The site on this Pseudomonas transcription factor zinc-finger domain-containing protein posed a problem of mixed chemistry. A tryptophan and several aliphatic side chains lay among glutamates, basic residues and a serine, so a binder had to cover nonpolar surface without leaving buried polar groups unpaired.

Target sequence: MLMTLDCPRCQQGHIRPMRIISTQELIWVCEECEASWVSQNAISKNSFEDYGTVMESKGLKPLWSELEPQ

Starting minibinder, 80 residues: NHYLIKLIIKIIKRILRKMIMHPEFILPILKELKRTVKIAKGMASASLRRELDLLEEDVEIHMRMAEEQERRRRGGGNNQ

Structure prediction before any mutation:
């Protein structure tokens, strides 16, 4: 069974687990609004960060090419 | 046109994310995205040009990945 992880922030996109290639860290990112979470259990409309902000805090460019799907 | 450039950026990002989320790097589409970004950069203000520079870099990285995959299919890579 595949559960669809609808983005609680924008309600338009799906959230997928991605791996940051350079750090090997996992991140859950909405494909439409780029809301991000550190784990599936953290996904909520009240606590998210912008993908670009997260990547810049890690010293990485906010590019989607930095990610690979899981 | 500032508003138009922002819309173009949004559309191109959406297309690129679909390729990444469903990893199908389609070289002809990527080439068209790069052409569109270059046109938009010619019309953009300095602030939007920085965002377009990042977007162009993202497209170019995916183009190189697609080209490398094609090279590997043709018989393995050369060490040059």
């Amino acid at each position: 069974m595949l559960m669809t992880l609808d983005c609680p922030r924008c309600q338009q996109g799906h959230i997928r687990p991605m791996r940051i290639i350079s750090t090997q860290e996992l991140i859950w990112v909405c494909e439409e609004c780029e809301a991000s979470w550190v784990s599936q259990n953290a996904i909520s409309k009240n606590s998210f960060e912008d993908y670009g902000t997260v990547m810049e805090s890690k010293g990485l460019k906010p590019l989607w090419s930095e990610l690979e799907p899981q | 046109n500032h508003y138009l450039i922002k819309l173009i950026i949004k559309i191109i990002k959406r297309i690129l994310r679909k390729m990444i989320m469903h990893p199908e790097f389609i070289l002809p589409i990527l080439k068209e995205l790069k052409r569109t970004v270059k046109i938009a950069k010619g019309m953009a203000s300095a602030s939007l040009r920085r965002e377009l520079d990042l977007l162009e870099e993202d497209v170019e990285i995916h183009m190189r990945m697609a080209e490398e995959q094609e090279r590997r299919r043709r018989g393995g890579g050369n060490n040059q």

All structures and changes in binding were computed, and none was measured at the bench.

From binder helix 1, Arg14 and Arg17 formed salt bridges with target Glu32 and Glu34, respectively, while Arg17, Ile20 and Met21 gathered around target Trp64. Helix 3 lay along target Lys61, Leu63 and Ser65. This was the first working design.

Leu54→Ile with Asp58→Glu reduced predicted binding. Binder Leu54 had rested against target Leu63, while Asp58 had hydrogen-bonded to the backbone of target Trp64 and Ser65 and to the serine side chain. The mutant could not be placed reliably, but glutamate's extra methylene may have pushed the carboxylate past those partners.

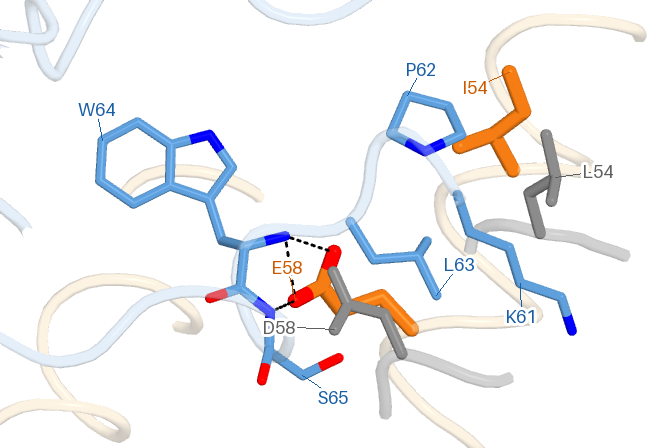
Asp58→Glu and Leu54→Ile, with old side chains in gray, new ones in orange and target Lys61 through Ser65 in blue. These views use one predicted model apiece and draw its polar contacts as dashes; the text follows the consensus of the predictions, so the two can differ.

The combination of Arg14→Asn, Asp58→Thr and His62→Leu was disfavored by the calculation. Neutral asparagine could not reproduce the salt bridge to target Glu32, and threonine lacked the carboxylate that had engaged target Trp64 and Ser65. Binder His62 had also touched that serine. With the pose uncertain, the costs could not be separated.

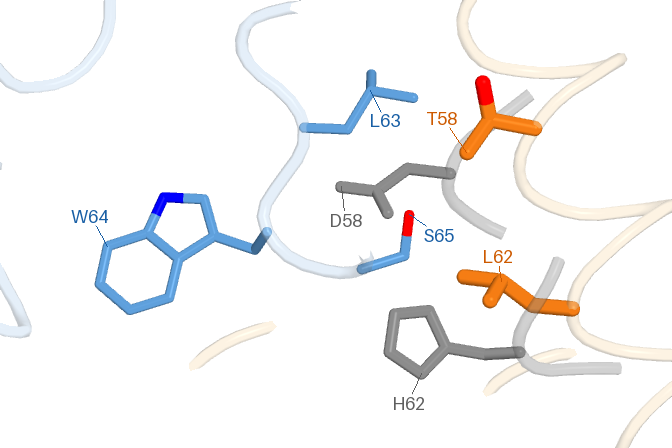
Asp58→Thr and His62→Leu, overlaid on the earlier pose beside target Leu63, Trp64 and Ser65.

A mutant carrying Arg17→Ile and Ile20→Phe underperformed in silico. Both original residues had leaned on target Trp64, and the arginine had also paired with target Glu34. Lost charge or crowding by the phenyl ring could have been responsible, though no dependable complex emerged to show it.

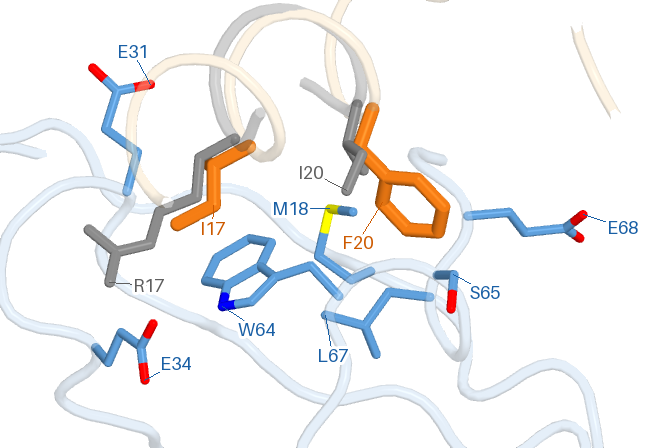
Arg17→Ile and Ile20→Phe on the earlier pose, with target residues including Glu34, Trp64 and Leu67.

Together, Arg14→Tyr, Leu54→Val and Ile61→Val were predicted to be harmful. They removed the charge facing target Glu32 and shortened the side chains against target Leu63 and Ser65. Both helices may have loosened, but the new contacts remained unresolved.

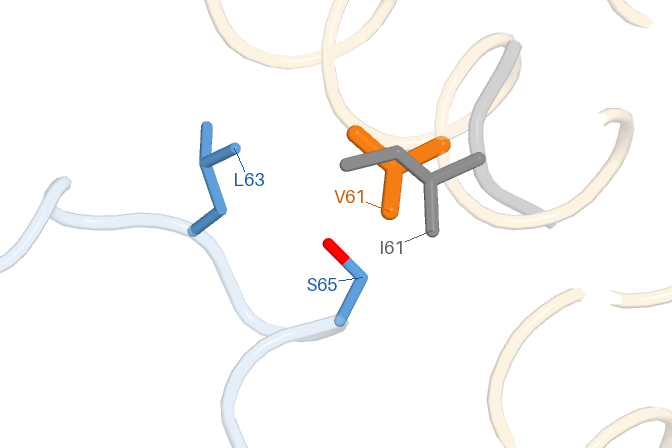
Ile61→Val beside target Leu63 and Ser65.

Lys13→Ser alone greatly reduced predicted binding. This helix 1 lysine had made no persistent contact with the target, and the mutant had no trustworthy pose, so the contacts did not explain the loss.

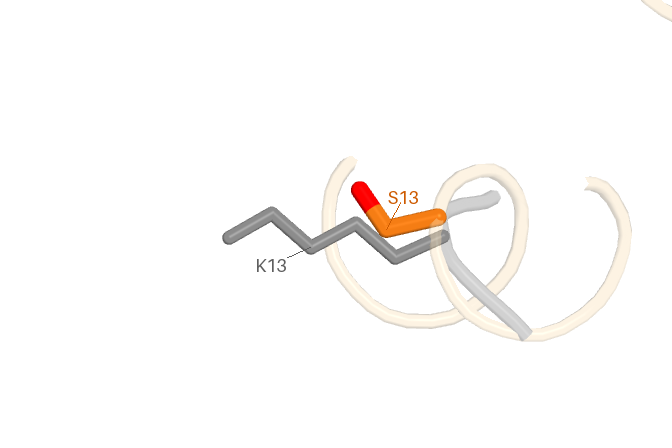
Lys13→Ser, with no target residue near enough to draw.

Ile20→Pro, Pro23→Ala and Asp58→Thr were disfavored as a set by the calculation. Proline may have distorted helix 1 where it met target Trp64, and threonine again removed the hydrogen-bonding carboxylate from helix 3. Binder Pro23, in a loop, had lacked a steady partner. The mutant's placement was uncertain.

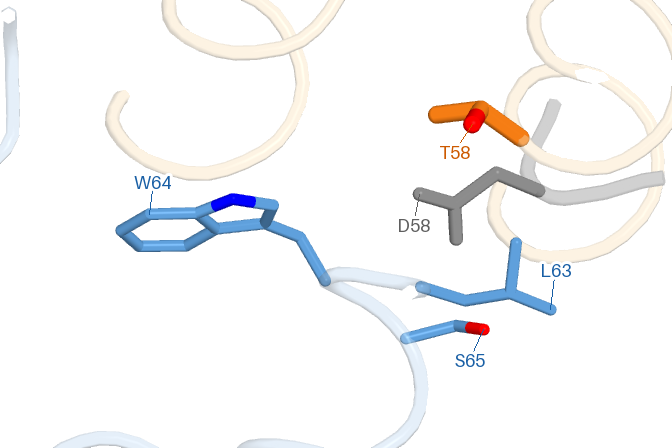
Asp58→Thr, superimposed on the earlier pose near target Leu63, Trp64 and Ser65.

With Arg14→Asn and Glu57→Lys, predicted binding was reduced. The original residues had formed salt bridges with target Glu32 and Lys61, respectively. No clear pose resulted, but neither replacement offered the complementary charge, and the new lysine plausibly repelled the target's own.

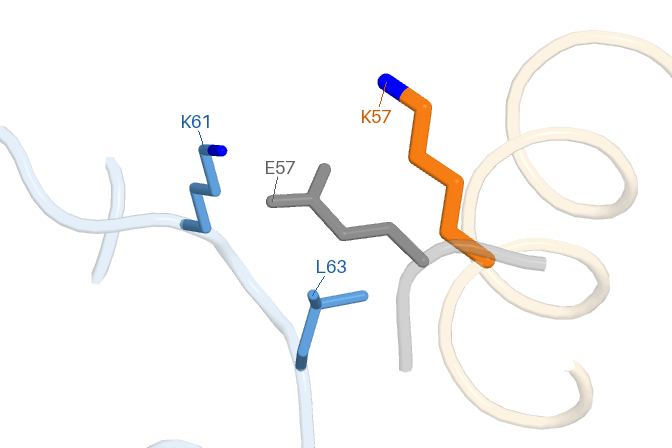
Glu57→Lys beside target Lys61 and Leu63.

Ile20→Val improved predicted binding. Valine kept the contact with target Trp64 and added one with target Leu67, despite being a carbon smaller. The compact side chain may have let helix 1 settle more closely into this nonpolar patch. This mutant became the working design.

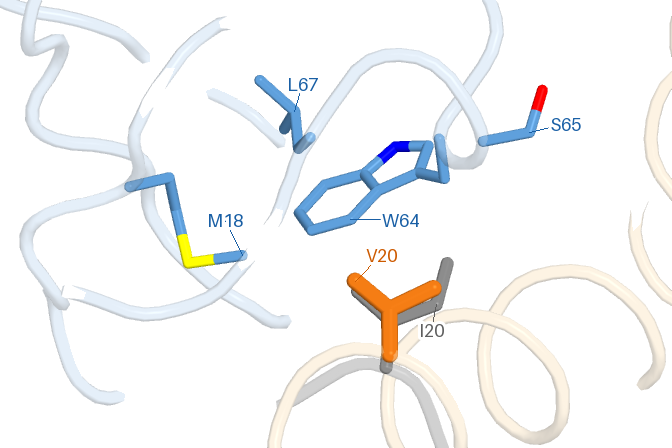
Ile20→Val among target Met18, Trp64, Ser65 and Leu67.

Leu54→Asp was predicted to be very harmful. Leucine had given target Leu63 a hydrophobic partner on helix 3. Although the mutant's geometry was unresolved, a carboxylate there would probably have had to shed water with little compensation.

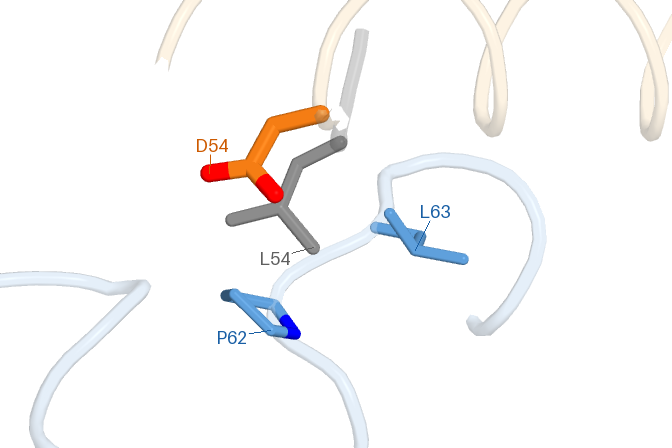
Leu54→Asp on the earlier pose, next to target Pro62 and Leu63.

Arg17→Lys paired with Glu57→Arg underperformed in silico. In the working design, Arg17 had hydrogen-bonded to the backbone of target Glu31, touched Glu32 and Trp64, and paired with Glu34. Lysine kept the charge but lacked the flat guanidinium group suited to so many roles, while Arg57 may have repelled target Lys61. There was no reliable pose to distinguish these explanations.

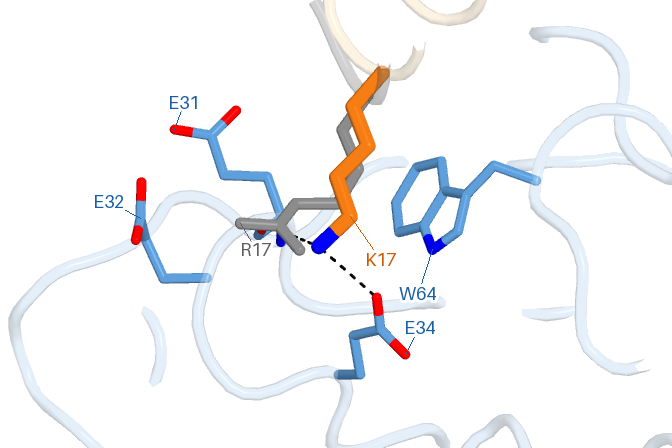
Arg17→Lys with target Glu31, Glu32, Glu34 and Trp64.

Combining Leu54→Ile, Ile61→Gly and His62→Ile sharply reduced predicted binding. All three altered the face of helix 3 that had met target Leu63 and Ser65. Its fit may have suffered, but the mutant could not be positioned with confidence, and no single mutation could be blamed.

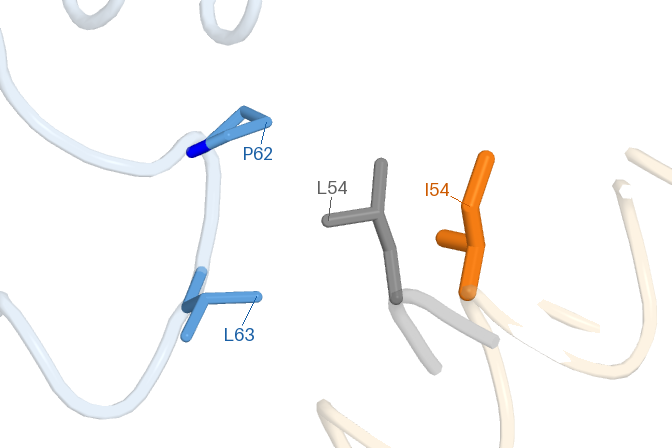
Leu54→Ile, overlaid on the earlier pose by target Pro62 and Leu63.

Pro23→Gly with His62→Thr was strongly favored by the calculation. In the working design, Pro23 had rested on target Pro69 and His62 on target Ser65. Their replacements only grazed those partners, while binder Met65 came to lie against target Ser65. Smaller side chains and a more flexible loop may have allowed the binder to reseat, though neither mutation was tested alone. Both were carried forward.

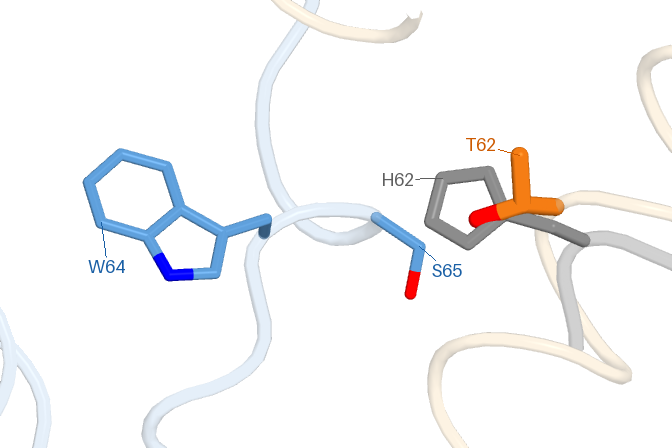
His62→Thr near target Trp64 and Ser65.

Thr62→Val greatly reduced predicted binding. Threonine had only brushed target Ser65, and the mutant gave no dependable pose, so contacts explained little. Since valine is nearly the same shape, the result suggested that the hydroxyl mattered, perhaps by keeping this edge of the interface hydrated.

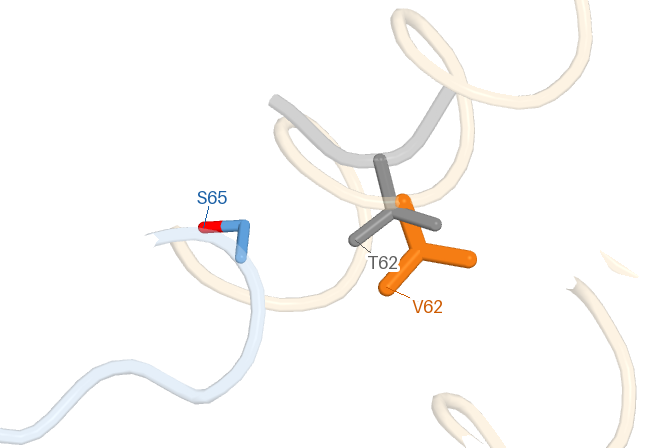
Thr62→Val, superimposed on the earlier pose beside target Ser65.

The Asp58→Tyr and Ile61→Tyr mutant underperformed by a wide margin in silico. Binder Asp58 had nestled against target Leu63 and Trp64 while hydrogen-bonding to Trp64 and Ser65, and Ile61 had touched that serine. Two aromatic rings probably could not fit this close polar arrangement, although their positions remained uncertain.

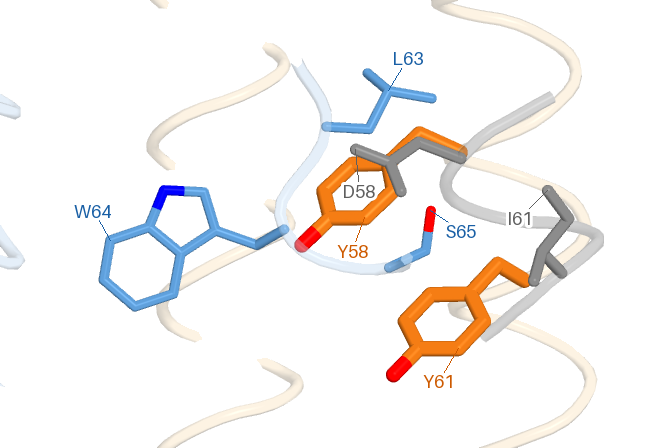
Asp58→Tyr and Ile61→Tyr with target Leu63, Trp64 and Ser65.

Arg17→Gln, Asp58→Gly and Ile61→Ala were jointly predicted to be very harmful. Glutamine still reached the backbone of target Glu31 and touched Trp64, but lost the Glu34 salt bridge and the Glu32 contacts. Binder Gly58 made none of the aspartate's hydrogen bonds, Ala61 scarcely reached target Ser65, and binder Glu57 slipped off target Leu63. Both helices appeared to have lost anchoring.

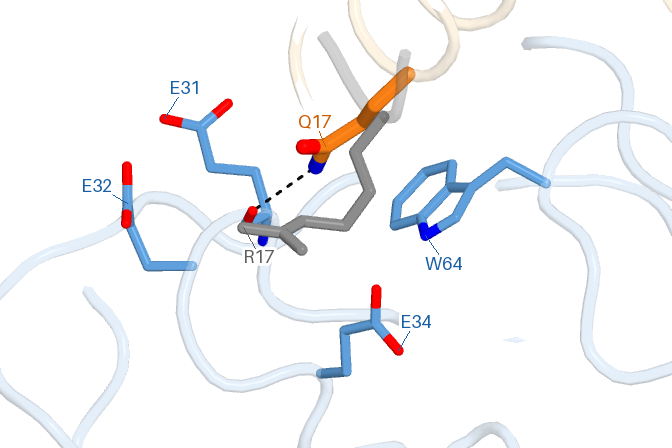
Arg17→Gln among target Glu31, Glu32, Glu34 and Trp64.

The mutant with Lys13→Ser, Gly42→Lys and Ile61→Gly outperformed the working design in silico. Where Lys13 had only grazed target Glu34, Ser13 hydrogen-bonded to target Trp64. Position 42, on helix 2, had no steady contact before or after. Gly61 gave up most of the contact with target Ser65, and binder Lys18 lost a salt bridge to target Glu31. The new hydrogen bond may have outweighed these losses, but Lys13→Ser alone had been strongly disfavored in the starting design, so any benefit seemed to depend on context. All three mutations were kept.

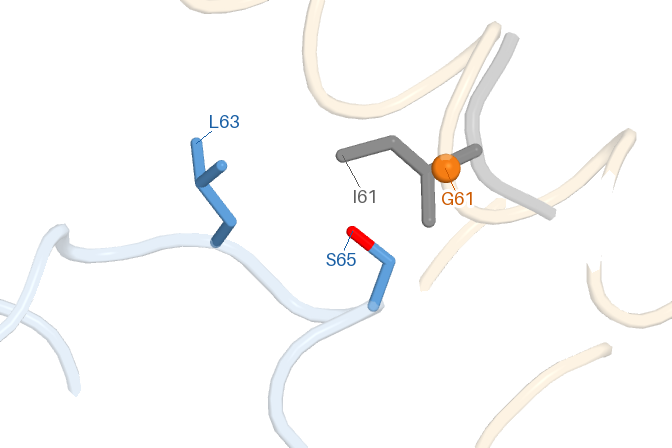
Ile61→Gly beside target Leu63 and Ser65.

That mutant was the best overall, with a confidently modelled interface and predicted binding far above that of the start. It carried Lys13→Ser, Ile20→Val, Pro23→Gly, Gly42→Lys, Ile61→Gly and His62→Thr.

Final sequence: NHYLIKLIIKIISRILRKMVMHGEFILPILKELKRTVKIAKKMASASLRRELDLLEEDVEGTMRMAEEQERRRRGGGNNQ

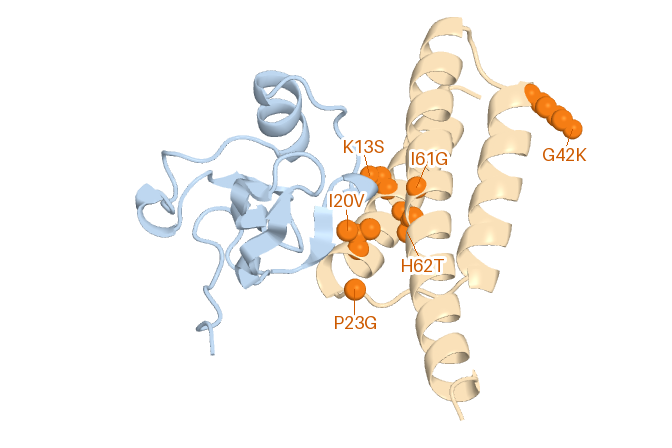
The final complex, with the target in pale blue, the binder in pale orange and side chains that differ from the start as orange spheres.

On helix 1, the predictions favored positive charge facing the target's glutamates: Arg14 and Lys18 at target Glu32, and Arg17 spanning target Glu34, the nearby loop backbone and Trp64. They preferred a compact hydrophobic residue at position 20, against target Trp64 and Leu67. Binder Ser13 supplied a hydrogen bond, but was favored only in the final combination. Binder Met21, against target Met18 and Val29, and His22, hydrogen-bonded to target Glu31, completed this face but were never varied.

On helix 3, the predictions favored an acidic residue at 57 opposite target Lys61, a short carboxylate at 58 for the backbone of target Trp64 and Ser65, and a small polar threonine at 62, with binder Met65 covering the target serine. Leucine remained the preferred residue at 54, though it lacked a steady contact in the final model, and position 61 could do without a side chain in that setting. The clearest choices to avoid were aspartate at 54 and valine at 62. Every mutant that replaced Arg14, Arg17, Glu57 or Asp58 was also disfavored by the calculation, although each carried more than one mutation.